Biochemist: The target is a DUF306 domain-containing protein from Cytophagales: MIYKALLICLLMPILRIDSCTKVEIQAADNSSTQILGKWVLKHRFLGDAIDTPCGYAVTNARDITLEIADNTESADAKVLRMTGNSAVNMYFGDLTITGFDEKTGIGTMKISTLGSTKMAGPPELMECETNYFNMLNESAEFRIQEGQLQVGRFKKDTTPSRDGGTYFIYEKAK

The starting minibinder is: QEVDYEFINSGGLNPEEQYETALRRFVRMYQAKLANIESDEDEEDIEVLEDVIETVQRDLAEYRAEQARQ

Predicted complex (target, then binder):
């Protein structure tokens, strides 16, 4: 591929150098790049219980979605583009991967410059959306587990046993 | 349809700059999203995104025109 102009090879073909370099870059980020794609929120884990995205009593919620994609405008490949639909509004922001532990499969992240449209909706959906944005904005950890993207704060040995973490559970969109 | 915009987390942006910045970022990020959709998605989603992006672009142009009068 021509965008691999720095291929490493014994015969000085830049294509070989670029190919090797690209492979090493991809290998270094392979596990964390599994978060790329389109995701649909299925559940919230709230310490000791699983709930629906907007709560059991809310029956009129649309799917809450999250798309994570490469940000071609950023010179830092760790800064990703985040977009999606919340309960009422459309949203956007930066998702920066700050670390990844291959032993546990847990990555660290930061969401910044999170913004949205500001349309009014039913009170229960506005409350759901506020809770979604607050929890999303506070999220610092992610993992891919059993085909699910989980984002939030995971259980630690130092947290009380009744606190199993607080995180979103997404599944890959079609 | 009235669409307003805000930051939930402004990253320390000056409040006076937040409105225009939110509109610019919306347009850029959703134009990038639309470009990806051409390979995967249905036409109704594309039309909705195109309409929203156009609305935000118009609001941005109107805001800039008002700022230029000051």
């Amino acid at each position: 591929m021509i965008y691999k102009a720095l291929l490493i090879c014994l015969l000085m073909p830049i294509l070989r150098i670029d190919s090797c370099t690209k492979v090493e870059i991809q290998a270094a980020d392979n596990s964390s790049t599994q978060i790329l794609g389109k995701w649909v929120l299925k559940h919230r884990f709230l310490g000791d219980a699983i709930d629906t995205p907007c709560g059991y009593a809310v029956t009129n919620a649309r799917d809450i979605t999250l798309e994570i994609a490469d940000n071609t405008e950023s010179a830092d490949a760790k800064v990703l583009r985040m977009t999606g639909n919340s309960a009422v509004n459309m949203y956007f922001g930066d998702l920066t991967i700050t670390g990844f532990d291959e032993k546990t499969g847990i990555g660290t992240m930061k969401i910044s410059t999170l913004g949205s449209t500001k349309m009014a909706g039913p009170p229960e959906l506005m409350e759901c959306e506020t809770n979604y944005f607050n929890m999303l904005n506070e999220s610092a950890e992610f993992r891919i587990q059993e085909g699910q993207l989980q984002v939030g704060r995971f259980k630690k040995d130092t947290t009380p046993s009744r606190d199993g973490g607080t995180y979103f559970i997404y599944e890959k969109a079609k | 349809q009235e669409v307003d915009y805000e930051f939930i987390n402004s990253g320390g942006l000056n409040p006076e700059e937040q409105y225009e910045t939110a509109l610019r970022r919306f347009v850029r990020m959703y134009q990038a999203k639309l470009a990806n959709i051409e390979s995967d998605e249905d036409e109704e989603d594309i039309e909705v995104l195109e309409d929203v992006i156009e609305t935000v672009q118009r609001d941005l142009a109107e805001y800039r025109a008002e700022q230029a009068r000051q």

Structural biologist: Every structure and binding outcome here is computed rather than measured.

Biochemist: The first step is D4E+E6K+N9L+N36Q. Binder Asp4, Glu6 and Asn9 pair backbones with the target. Glu6 also salt-bridges target Lys118, Asn9 hydrogen-bonds target Asn137, and Asn36 grazes target Arg81. Predicted gain, loss or wash?

Structural biologist: A large loss, with no reliable pose. Putting lysine beside Lys118 and removing Asn9's polar side chain are plausible causes, though neither is isolated.

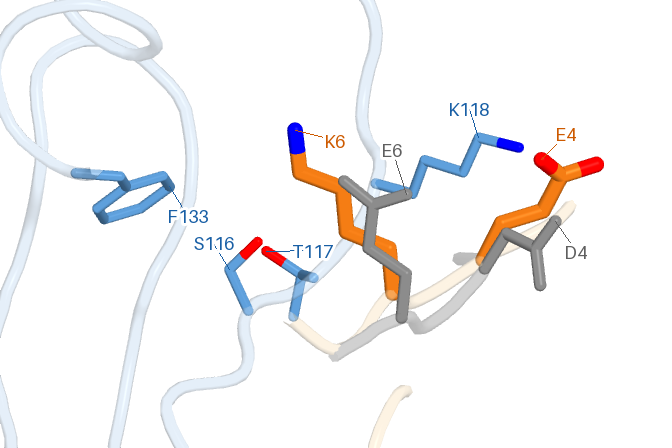
E6K and D4E near target Ser116, Thr117 and Lys118, with old side chains gray, new ones orange and target residues blue. In every panel, a dashed line is a polar contact in that particular model; the text counts only contacts that most of the models share.

Biochemist: Next, Y5M+R25F+Y30N. Tyr5 rests on target Thr117, Arg25 salt-bridges target Asp94, and Tyr30 covers target Met90 while hydrogen-bonding the nearby backbone. Claim: this variant is predicted to bind better. Agree?

Structural biologist: Disagree; it is predicted to bind worse. The pose shifts, and Met5 and Phe25 pack on target Phe92, but Asn30 holds no steady contact. The new packing probably cannot replace the lost polar bonds and tyrosine ring.

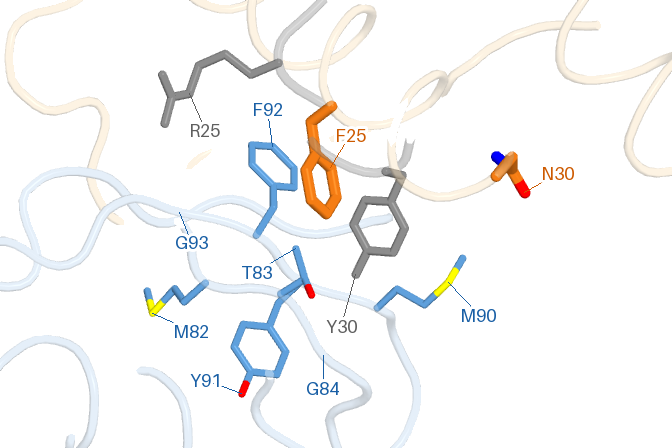
R25F and Y30N near target Thr83, Met90, Tyr91 and Phe92.

Biochemist: Y5K+R28Q+Y30W changes the same tyrosines, plus Arg28, which salt-bridges target Glu73. Can I order it without expecting to lose binding?

Structural biologist: No, predicted binding drops sharply and no credible pose emerges. Tryptophan is bulkier and lacks tyrosine's hydroxyl, so it may fit poorly, but the other changes could contribute.

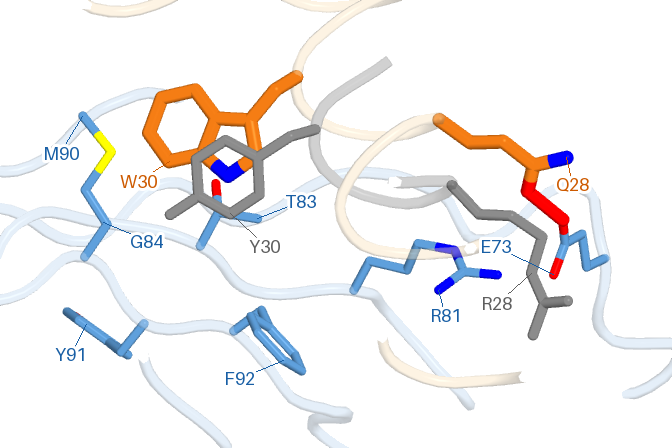
Y30W and R28Q near target Glu73, Thr83, Met90 and Tyr91.

Biochemist: Quick check on D4P+R25E+F26K+E41Y. Asp4 pairs backbones with target Lys118, Arg25 bridges to target Asp94, Phe26 lies on target Met90, Phe92 and Thr117, and Glu41 has no stable partner. Gain, loss or wash?

Structural biologist: A large predicted loss, with the pose unresolved. Proline lacks the amide hydrogen used in strand pairing, glutamate could repel Asp94, and lysine brings charge to a greasy patch. Any might be responsible.

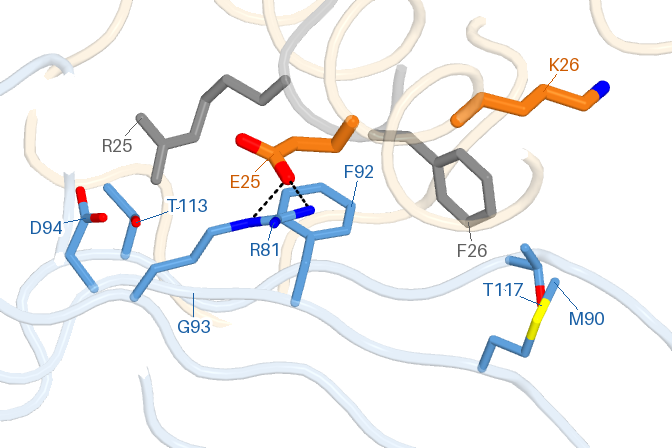
R25E and F26K near target Met90, Phe92, Asp94 and Thr117.

Biochemist: D4W+E6T+M29I+Y30M alters two strand-pairing residues, Tyr30's ring, and Met29, which sits on target Arg81, Phe92 and Gly93. Suppose I claim better predicted binding.

Structural biologist: I disagree; it comes out worse. Trp4 and Thr6 keep their backbone bonds, and Ile29 packs around target Phe92 in a shifted pose. However, the salt bridge to target Lys118 goes and Met30 only brushes target Thr117, which may explain the decline.

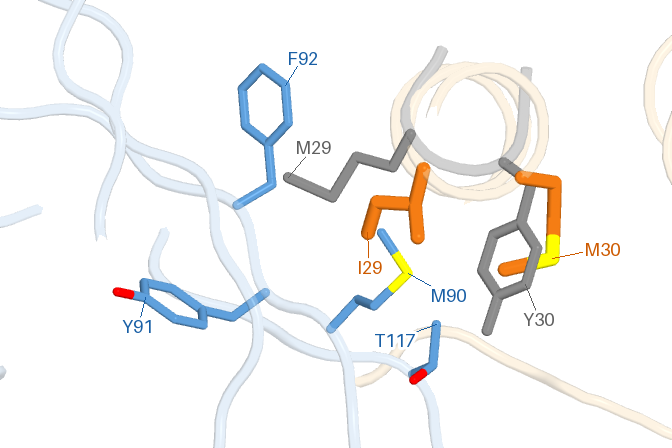
M29I and Y30M near target Met90, Tyr91, Phe92 and Thr117, with the old binder laid onto the new pose.

Biochemist: Is binding expected to survive E6R+F7D+I8V+F26Y? Glu6 bridges to target Lys118, Phe7 and Phe26 share target Phe92, and Ile8 packs against target Leu114 and Phe133.

Structural biologist: No, it is predicted to fall steeply, without a dependable pose. Arginine beside Lys118 and aspartate against Phe92 both look unfavorable, so the milder changes cannot be judged.

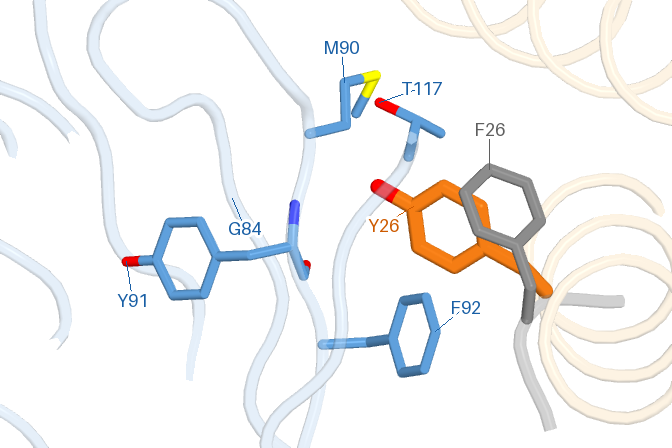
F26Y near target Met90, Phe92 and Thr117.

Biochemist: Now E2M+M29Y+Y30V. Glu2 grazes target Met119, while Met29 and Tyr30 cover the target strand from Met90 to Gly93. Gain, loss or wash?

Structural biologist: A large predicted loss, with no trustworthy placement. Tyrosine may crowd position 29, while valine is probably too short to replace Tyr30.

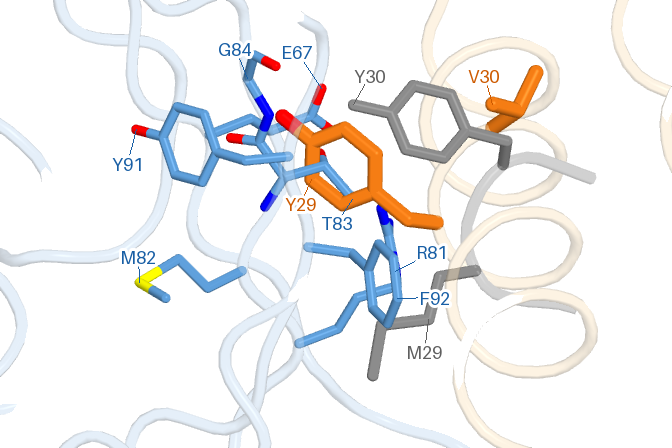
M29Y and Y30V near target Arg81, Thr83, Tyr91 and Phe92, with the variant laid onto the earlier pose.

Biochemist: Take D4G+R28Q+A32T+K33R. Asp4 pairs with target Lys118, Arg28 and Lys33 salt-bridge target Glu73 and Glu67, and Ala32 touches target Arg81. Claim: predicted binding improves.

Structural biologist: Agreed, and by a lot, so this becomes the working design. The pose shifts: Gln28 hydrogen-bonds Glu73, binder Arg24 takes up the salt bridge, and Ile8 reaches target Asn137. Yet Gly4 and Arg33 make only glancing contact, Thr32 makes nothing steady, and Glu6 loses its salt bridge. The contacts do not readily explain the gain.

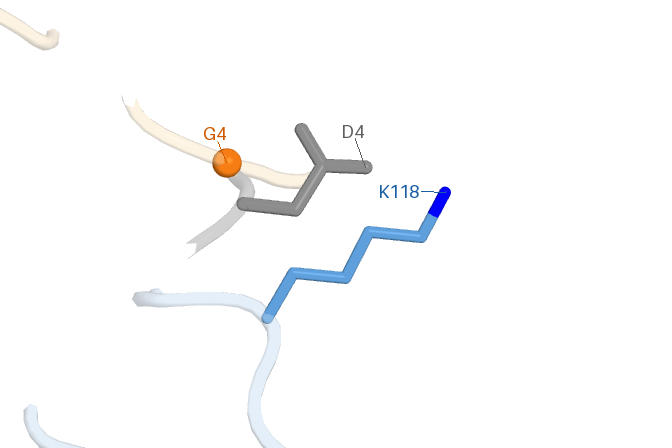
D4G beside target Lys118.

Biochemist: On that design, can I safely order E6L+S10Q+R24A+Y30L? Glu6 pairs backbones with target Ser116, Ser10 skims target Thr113, Arg24 bridges to target Glu73, and Tyr30 packs on target Met90.

Structural biologist: No, predicted binding plunges and the pose becomes uncertain. Losing Arg24's new salt bridge could matter, as could trading away Glu6 or Tyr30.

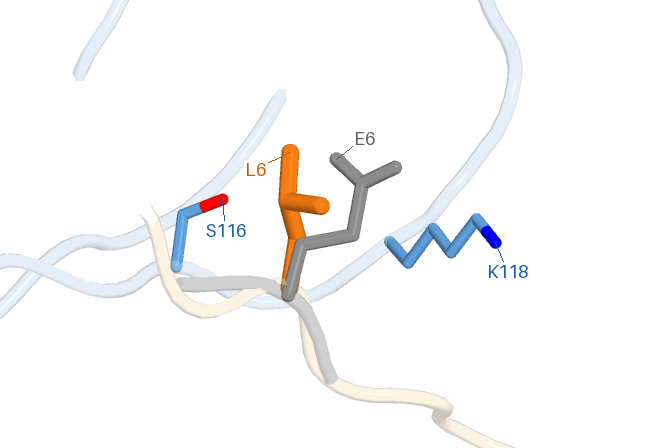
E6L near target Ser116 and Lys118.

Biochemist: What about A22L+L34A+D45N? Ala22, on the first helix, hardly reaches target Phe92, and neither Leu34 nor Asp45 has a lasting target contact. Gain, loss or wash?

Structural biologist: A large predicted gain, and all three changes join the working design. Leu22 packs on Phe92 and Asn45 on target Met90, while Ala34 stays uninvolved. The pose shifts again, restoring Glu6's salt bridge and letting Arg33 bond to target Gly84's backbone, though Tyr30 leaves Met90. Better hydrophobic coverage may help, but no change earns the credit alone.

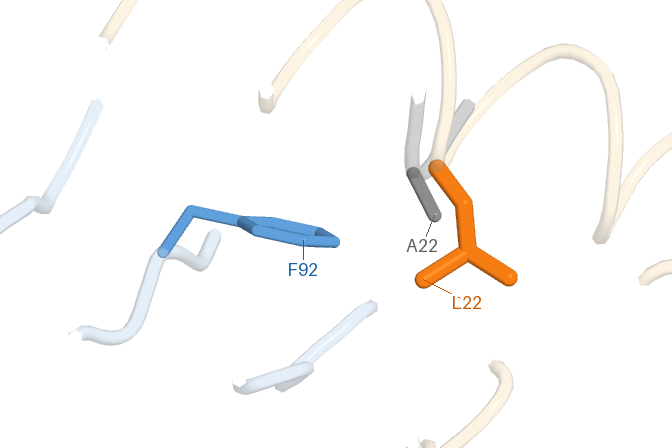
A22L beside target Phe92.

Biochemist: Next, N9Q+R24V+E41Y. Asn9 hydrogen-bonds target Asn137 and the backbone at Ile111, Thr113 and Leu114. Arg24 and Glu41 salt-bridge target Glu73 and Arg62. Would you agree this is predicted to bind better?

Structural biologist: No, it comes out far worse. Gln9 merely grazes Asn137, Val24 has no steady partner, and Tyr41 only packs on Arg62. Glutamine may be too long for Asn9's network, although the lost salt bridges are suspects too.

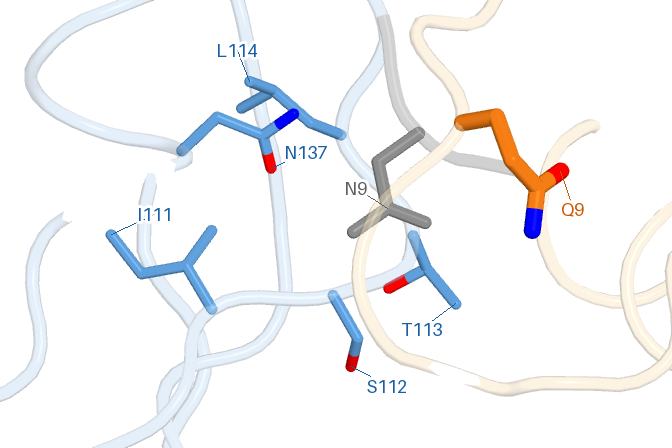
N9Q near target Ile111, Thr113, Leu114 and Asn137.

Biochemist: Can I order Y5W+F7Y+I8S+R25L without an expected penalty? Tyr5 skims the target around Thr117, Phe7 packs on target Phe92, and Ile8 on target Phe133. Arg25 bridges to target Asp94 and bonds to the nearby backbone, but sits close to positively charged target Arg81.

Structural biologist: Yes, predicted binding holds about steady, and the working design stays. Trp5 still skims, Tyr7 keeps Phe92, and Ser8 retains its backbone pairing while hydrogen-bonding target Asn137. Leu25 packs on Arg81 and Phe92. Relief of charge repulsion may offset the lost bonds.

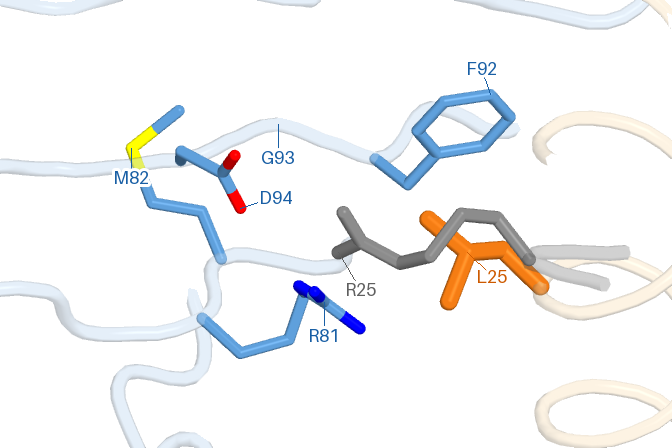
R25L near target Arg81, Phe92 and Asp94.

Biochemist: Quick check on G4T+E6D+F26K. Gly4 now pairs backbones with target Lys118, Glu6 salt-bridges it, and Phe26 covers target Phe92, Ser116 and Thr117. Gain, loss or wash?

Structural biologist: A large predicted loss, with no convincing pose. Both variants carrying F26K behave this way, suggesting that charge suits this patch poorly, though it never appears alone.

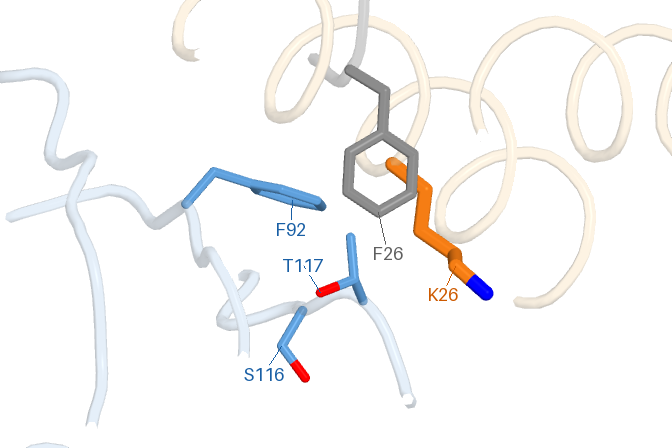
F26K near target Phe92, Ser116 and Thr117, with the variant laid onto the earlier pose.

Biochemist: Y5W+L22F+R25Y replaces the lightly touching Tyr5, plus Leu22 and Arg25, which both lean on target Phe92. Claim: it beats the working design in predicted binding.

Structural biologist: Disagree; it does worse. Trp5 remains peripheral, Phe22 spreads onto target Gly115 and Ser116, and Tyr25 hydrogen-bonds target Asp94. Meanwhile, binder residues 7 to 9 lose some packing. Since the earlier variant with Trp5 and Leu25 holds steady, the added rings around Phe92 may be disturbing the strand.

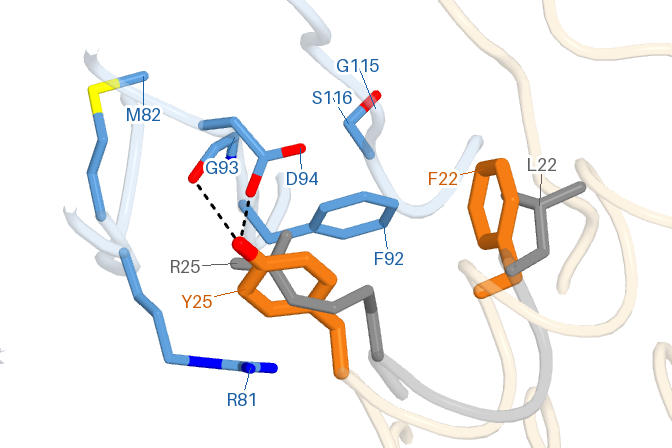
R25Y and L22F near target Arg81, Phe92, Asp94 and Gly115.

Biochemist: Is G4A+E6D+F7N+L22V a safe order? Gly4 and Glu6 hold target Lys118, while Phe7 and Leu22 pack on target Phe92.

Structural biologist: No, binding is predicted to drop. Ala4 and Asp6 keep their backbone bonds and Val22 still touches Phe92, but Asp6 forms no salt bridge and Asn7 only brushes target Leu114. Aspartate's shorter reach and the missing ring are likely reasons.

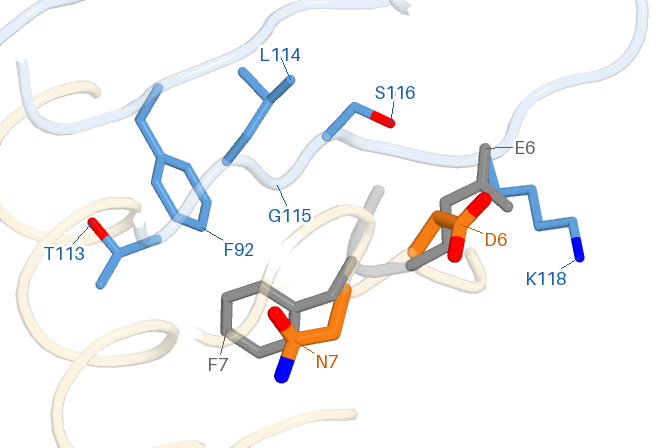
E6D and F7N near target Phe92, Leu114, Ser116 and Lys118.

Biochemist: Which design is best overall?

Structural biologist: The one combining D4G+R28Q+A32T+K33R with A22L+L34A+D45N. It has a confident modelled interface and is predicted to bind far better than the start: QEVGYEFINSGGLNPEEQYETLLRRFVQMYQTRAANIESDEDEENIEVLEDVIETVQRDLAEYRAEQARQ

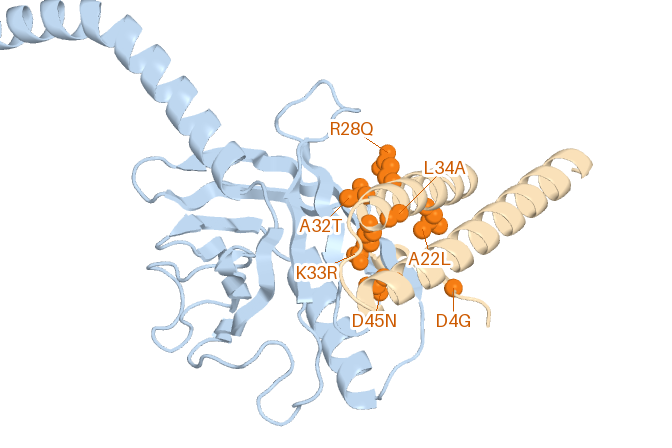
The final complex, with the target pale blue, the binder pale orange and side chains that differ from the start as orange spheres.

Biochemist: So what does this target want?

Structural biologist: The predictions favor a binder strand pairing with the target from Thr113 to Lys118, with Glu6 long enough to reach Lys118 and a compact, polar Asn9 bonding to Ile111 and Asn137. They favor hydrophobic cover over target Phe92 from Phe7, Leu22, Phe26 and Met29, and over target Met90 from Met29 and the second helix. Around the rim, Arg24 and Gln28 suit target Glu73, and Glu41 suits target Arg62. Tyrosine at 7, serine at 8 and leucine at 25 appear tolerated together.

The predictions disfavor positive charge at 6, charged or small polar residues in place of Phe7 or Phe26, and extra rings at 22 and 25 together. Every variant replacing Tyr30 also fares worse, although it is not a main contact in the final model. Because the changes always come in groups, these preferences remain inferences.